Q: The target is a bacterial HNH endonuclease, or possibly one domain of it, and the binder is a nanobody.

Target sequence: MAMARHKSRRDFLTGEDFLKAEREKARKLRQTKWWRRKCASGICYYCGRKFKPSELTMDHLIPLAQGGKSVRENLVPACKECNNKKKYLMPWEWDEYLARLKGGTNES

Starting nanobody: EVQLVESGGGLVQAGESLRLSCAASGSIFPLLYMGWYRQPPGKQREGVAAIFPDGNTFYAESVKGRFAISKANAKNTVYLQMNSLRPEDTAVYYCKVVTVDGSYWGQGTQVTVSS

Modelled complex:
Amino acid sequence: MAMARHKSRRDFLTGEDFLKAEREKARKLRQTKWWRRKCASGICYYCGRKFKPSELTMDHLIPLAQGGKSVRENLVPACKECNNKKKYLMPWEWDEYLARLKGGTNES
Amino acid sequence: EVQLVESGGGLVQAGESLRLSCAASGSIFPLLYMGWYRQPPGKQREGVAAIFPDGNTFYAESVKGRFAISKANAKNTVYLQMNSLRPEDTAVYYCKVVTVDGSYWGQGTQVTVSS
Repeated sequence: MAMARHKSRRDFLTGEDFLKAEREKARKLRQTKWWRRKCASGICYYCGRKFKPSELTMDHLIPLAQGGKSVRENLVPACKECNNKKKYLMPWEWDEYLARLKGGTNES
Repeated sequence: EVQLVESGGGLVQAGESLRLSCAASGSIFPLLYMGWYRQPPGKQREGVAAIFPDGNTFYAESVKGRFAISKANAKNTVYLQMNSLRPEDTAVYYCKVVTVDGSYWGQGTQVTVSS
């Protein structure tokens, strides 16, 4: 019997190890000039309201728990309220919240 | 660009089952989730079920244990298995695909459950 599961770098990064690695990437990205510039306007990506740049959090468009990665294309500034609602609302409740904030869109 | 084609609706008796399908054409990357909503007669559209790329699922309380959402990743298709149907499940059912760039709705398929 081949024991031994051959462990590649990708296999090692599944589950909890993936989340730990991606959180560390996010932590490093928060300290970059790129992220500071992205927060400079103070605008929450979701609600469009203005905040102090220090009040914006880094949010993953595709959550880490759902396979999202800590890359620039997946990271947006979000206010605490929107970040919390995204975390705790059912998907359709979150969508209704966003639609109400943006006045709706013509998507079919 | 993205088009959703729903199928599987119809008229059934209470206690019977139906399976809805929704196939997405075009690119749905990067996908956030796929799901089903319904609009009962004279009521607002409401969420029914959602499935995320990692397979995690969410259900409205009124359908838990009776409905099951699933997907076929290779075909960009989401399914809704509806068991033990009740007259209050009567509605137009809509498929929704949500991506990073926006969301898309199907045209709806009617499900009517008679007693």

Where do they meet?

A: The site comprises the target's loop residues L61, I62, Q66 and M90 and helical residues P91, W92 and D95. Every structure and binding effect here is computed, with nothing measured. Numbering runs sequentially along each chain, without an antibody scheme.

The nanobody's L32 and V100 cover the target's L61/I62 patch, while Y33, A50, F52 and F58 gather around target P91. Binder F52 and D54 touch target Q66, and framework Y37 rests on target W92. The target's D95 takes hydrogen bonds from Y33 and Y37 and forms a salt bridge with binder K96.

Q: With that nanobody as the working design, what does G102Y do? This CDR3 glycine has no lasting target contact.

A: Predicted binding is about the same, so the mutation is set aside. The tyrosine finds no steady partner either. Elsewhere, binder P30 gains contact with target I62, and binder D54 loses contact with target Q66.

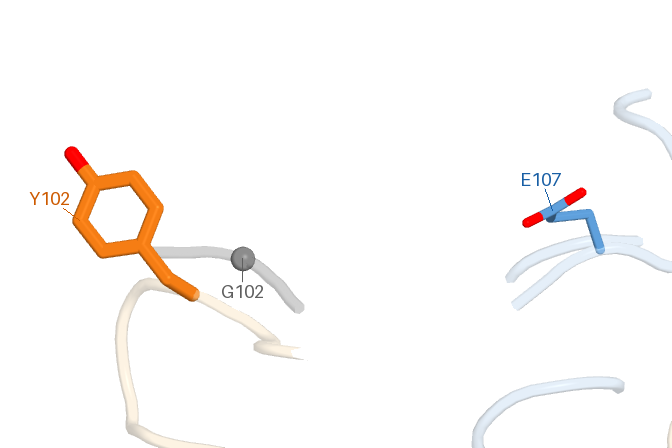
G102Y is shown with target E107, with the old side chain in gray, the new in orange and target residues in blue. Each close-up shows one of several predicted models, with close polar atoms joined by dashes; a bond that most other predictions lack is treated as absent in the text.

Q: And S103K, at the next CDR3 position, also without a steady contact?

A: This mutant is less likely to bind, by the model, and is dropped. It has no reliable placement on the target, and the serine's contacts offer no explanation.

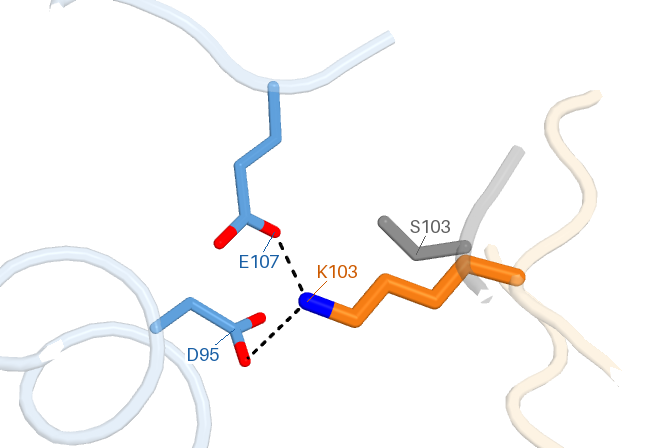
S103K is shown with target D95 and E107.

Q: In CDR2, F58 lies against the target's M90, P91 and W92. What about F58K?

A: It is predicted to improve binding and joins the working design. The lysine keeps M90 and P91 but gives up W92. Its hydrocarbon stem may supply enough packing while its charged tip stays in water, though that does not establish why it beats the ring.

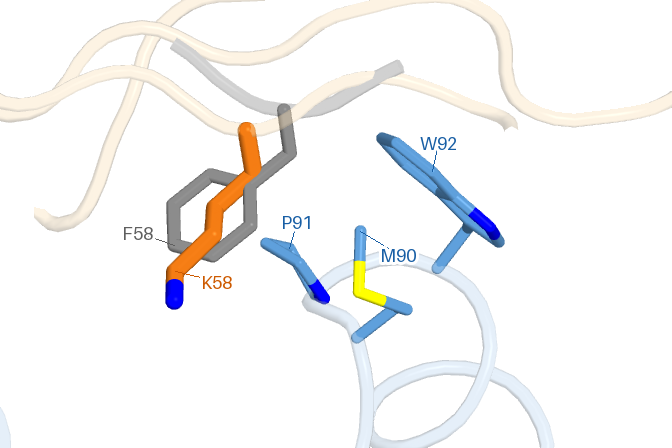
F58K is shown with target M90, P91 and W92.

Q: What happens with F52W and N56V together in CDR2? F52 touches target Q66 and P91, while N56 has no regular partner.

A: The pair is predicted to impair binding severely and is discarded. No dependable bound arrangement emerges. Tryptophan may be too bulky here, or valine may disturb the loop, but the two effects cannot be separated.

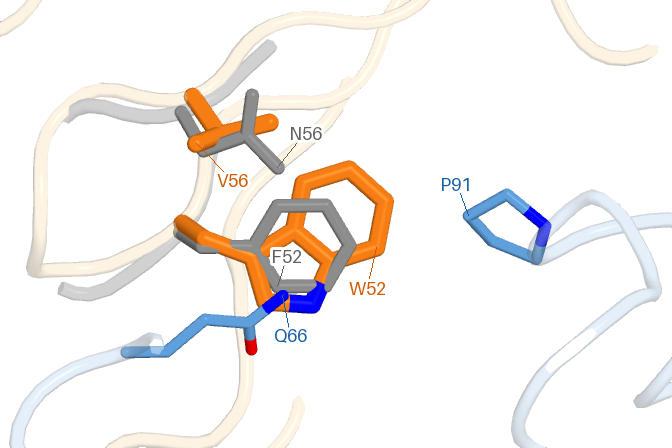
F52W and N56V are shown with target Q66 and P91.

Q: How about L32F with F52L? In the working design, CDR1's L32 touches target I62, and F52 spans Q66 and P91.

A: The model makes this mutant less likely to bind, so neither mutation stays. F32 reaches both L61 and I62, whereas L52 keeps Q66 and loses P91. Poorer packing at 52 or crowding at 32 could be responsible.

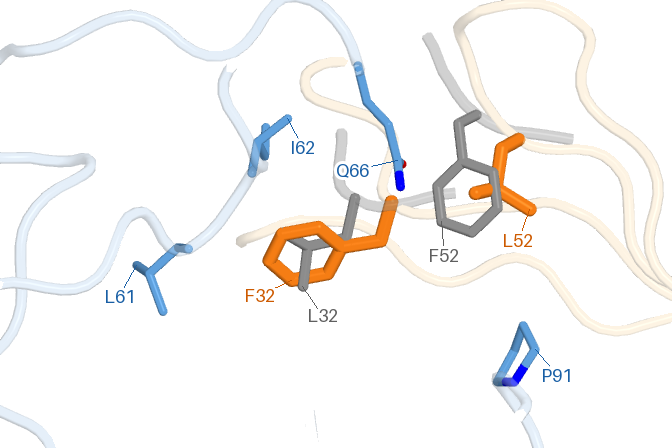
L32F and F52L are shown with target L61, I62, Q66 and P91.

Q: Y59 in CDR2 only grazes the target's M90 and W92. What does Y59D do?

A: It makes little difference to predicted binding and is not kept. Aspartate grazes the same residues, suggesting that this position is too peripheral for either ring or charge to matter much.

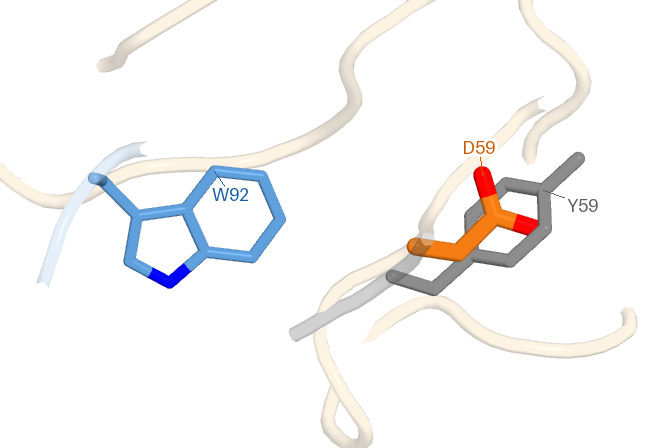
Y59D is shown with target W92.

Q: What about Y33F with F52I? CDR1's Y33 rests on target P91 and hydrogen-bonds to D95, and F52 meets Q66 and P91.

A: This mutant is far less likely to bind, by the model, and is dropped. Its position on the target is uncertain. Phenylalanine lacks the hydroxyl that bonds to D95, a plausible cost, but the branched isoleucine may also fit poorly.

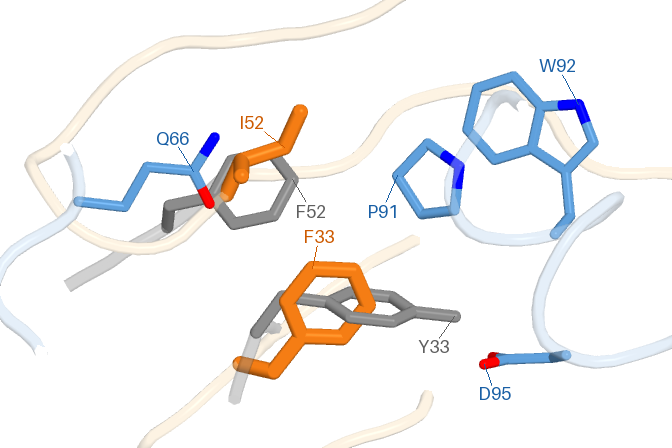
Y33F and F52I are overlaid on the earlier pose, with target Q66, P91, W92 and D95.

Q: And L31F, where the CDR1 leucine just brushes target I62?

A: Predicted binding holds level, and L31 stays. The phenylalanine brushes target Q66 instead, while binder F52 loses its contact there. The larger side chain seems to add no substantial packing.

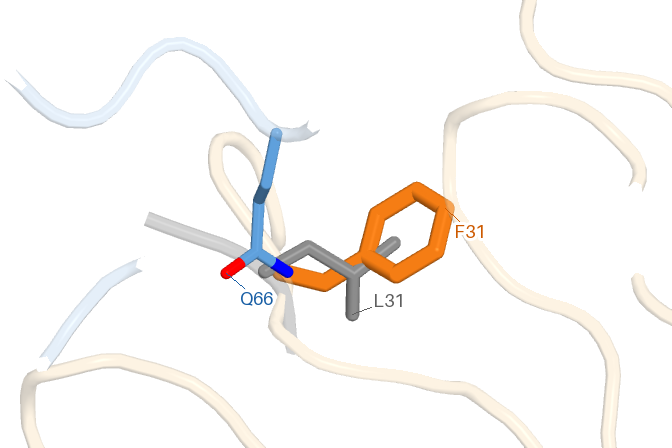
L31F is shown with target Q66, with the old binder overlaid on the new pose.

Q: What does F52Y do to the ring lying against target Q66 and P91?

A: The mutant is about as likely to bind, by the model, and is not adopted. Tyrosine retains P91 but loses Q66. A ring of similar size appears tolerated, with no evident benefit from the hydroxyl.

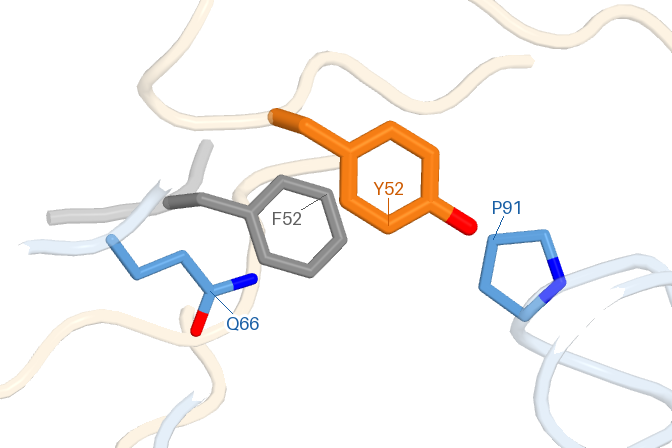
F52Y is shown with target Q66 and P91.

Q: D54 in CDR2 leans on target Q66. What comes of D54G?

A: The mutation is predicted to improve binding and is carried forward alongside F58K. The glycine's backbone forms a hydrogen bond with the backbone of Q66. Removing the side chain probably lets the loop approach more closely, or adopt a turn that aspartate disfavors.

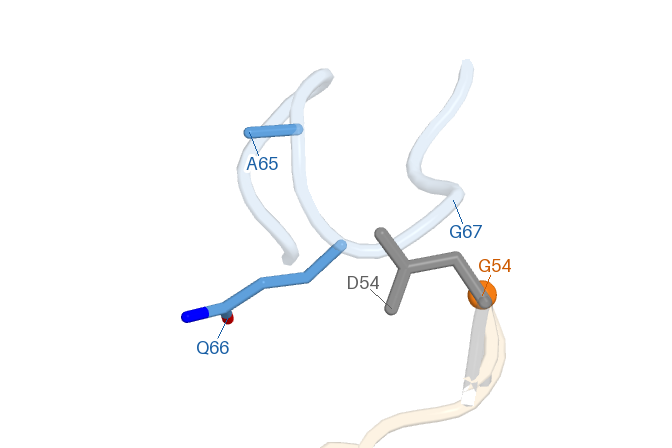
D54G is shown with target A65, Q66 and G67.

Q: Its neighbor P53 lightly touches target I62 and Q66. What about P53N?

A: The binding prediction is essentially unchanged, so proline remains. Asparagine makes only glancing contact with target Q66 and G67. The loop apparently does not depend on proline's rigidity.

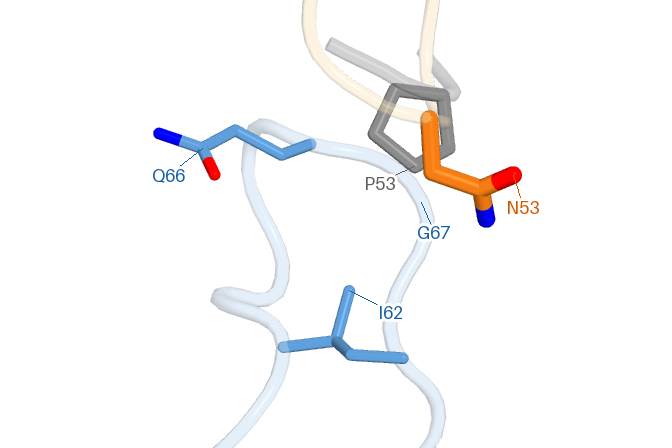
P53N is shown with target I62, Q66 and G67.

Q: How do A50H and G54R fare together in CDR2? A50 sits against target P91, and G54 has that backbone bond to Q66.

A: They are predicted to impair binding greatly, and both are rejected. The model finds no convincing complex. Histidine could crowd P91, or arginine could undo the close approach that glycine allows, but neither is tested alone.

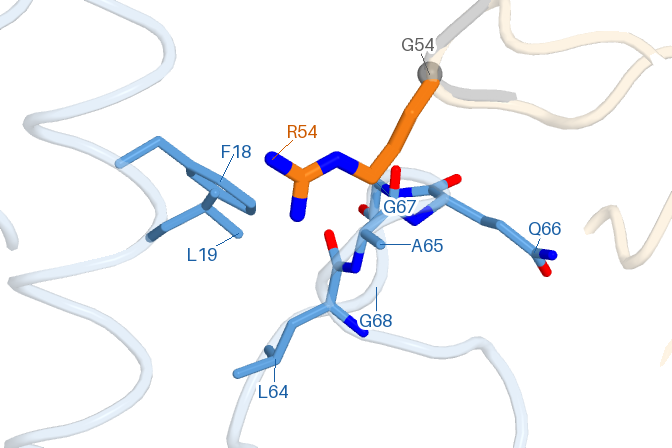
G54R is overlaid on the earlier pose, with target residues including A65, Q66 and G67.

Q: N56 now hydrogen-bonds to the backbone of target A65. What does N56D do?

A: Predicted binding stays about where it is, and the working design keeps N56. Aspartate loses the A65 bond and only skims Q66. Unlike asparagine, its charged side chain cannot donate a hydrogen bond, but the lost interaction seems to matter little.

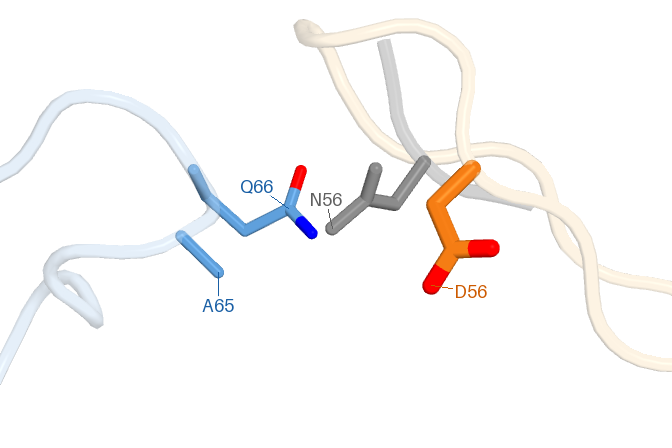
N56D is shown with target A65 and Q66.

Q: And F52M combined with N56D? F52 contacts target Q66 and P91, and N56 bonds to A65.

A: This mutant is more likely to bind, by the model, and becomes the working design. M52 lies against Q66 and leaves P91, D56 hydrogen-bonds to Q66, and the G54 backbone makes a new hydrogen bond to Q66. Flexible methionine may let the loop settle around that glutamine. Since N56D alone changes little, F52M appears to make the difference, though it may need D56 to do so.

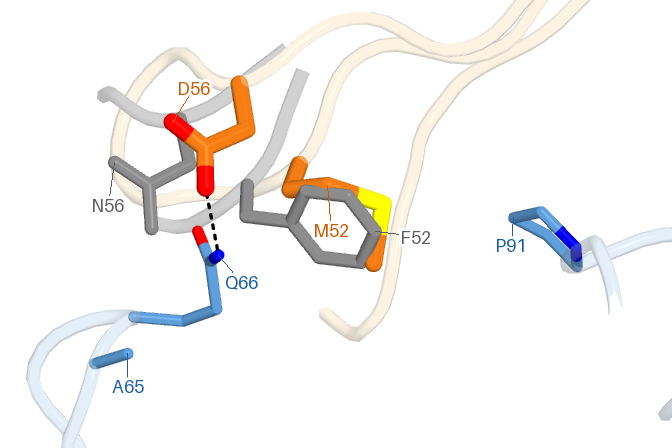
F52M and N56D are shown with target A65, Q66 and P91.

Q: With that methionine against target Q66, what does M52S do?

A: It is predicted to impair binding sharply, so methionine stays. The mutant cannot be placed with confidence. Serine is probably too short and polar to replace the packing that methionine or a phenyl ring provides.

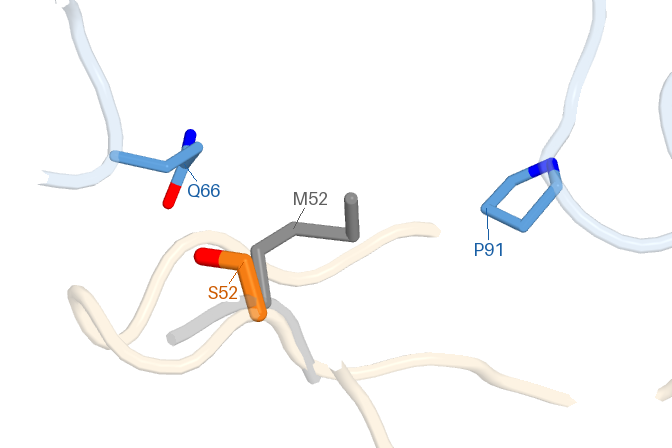
M52S is overlaid on the earlier pose, with target Q66 and P91.

Q: Back in CDR1, L31 still has only marginal contact with target I62. What about L31T?

A: Binding becomes less likely, by the model, and the mutation is dropped. Threonine touches I62 just as faintly, so the contacts do not explain it. Since phenylalanine is tolerated, a larger nonpolar residue might help support the loop.

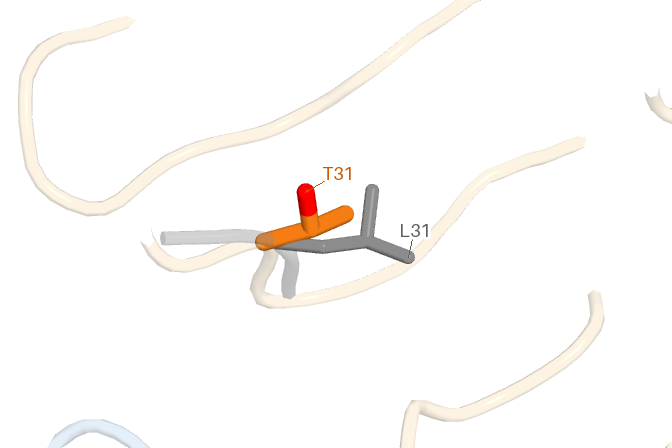
L31T is shown with no target residue near enough to draw.

Q: Y33 lies against target P91 and D95 and hydrogen-bonds to the latter. What does Y33K do?

A: The mutant is much less likely to bind, by the model, so tyrosine is retained. No trustworthy pose results. Although lysine could in principle pair with D95, it probably cannot reproduce a flat ring on P91 with a hydroxyl held in position.

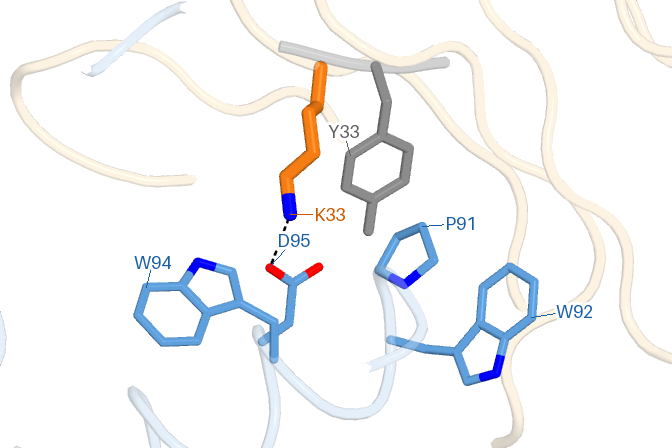
Y33K is shown with target P91, W92, W94 and D95.

Q: P53 now rests against target Q66. How does P53Q fare?

A: There is no appreciable change in predicted binding, and it is not kept. Glutamine also rests on Q66. As with asparagine, this suggests a tolerant position.

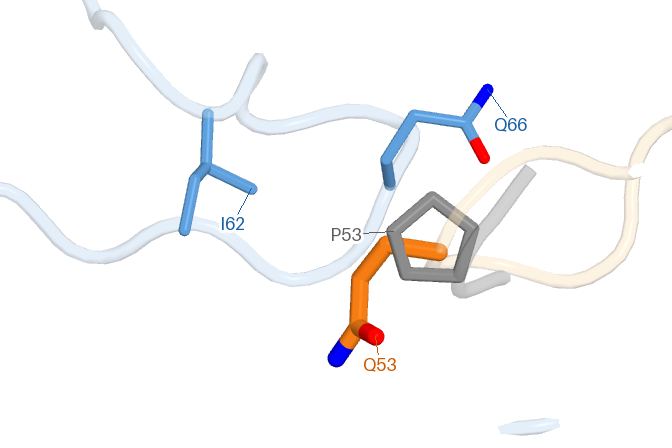
P53Q is shown with target I62 and Q66.

Q: Which design comes out best overall?

A: The one carrying F52M, D54G, N56D and F58K, all in CDR2. By the model, it is far more likely to bind than the starting nanobody, although confidence in its interface is moderate.

Final sequence: EVQLVESGGGLVQAGESLRLSCAASGSIFPLLYMGWYRQPPGKQREGVAAIMPGGDTKYAESVKGRFAISKANAKNTVYLQMNSLRPEDTAVYYCKVVTVDGSYWGQGTQVTVSS

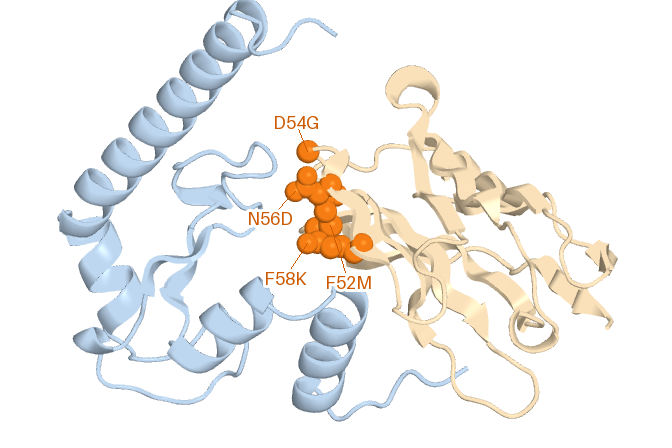
The whole final complex shows the target in pale blue, the binder in pale orange and the side chains that differ from the start as orange spheres.

Q: What does this target want from a binder?

A: The predictions favor a CDR2 fitted closely around target Q66. That means a sizeable, largely nonpolar side chain at binder position 52, best as methionine paired with a hydrogen-bonding D56, and glycine at 54 for backbone bonding. Beside target M90 and P91, they prefer lysine to phenylalanine at 58.

At the target's P91, W92 and D95, they favor keeping binder Y33, which offers both a ring and a hydroxyl. Binder Y37 and K96 also hold D95, A50 sits on P91, and L32 and V100 cover target I62, though no single mutation tests these roles.

The predictions argue against serine at 52, lysine at 33 or 103, and threonine at 31. They also disfavor F52W with N56V, L32F with F52L, Y33F with F52I, and A50H with G54R, without showing which partner is to blame. The substitutions tried at 53, 59 and 102 are tolerated but bring no predicted gain.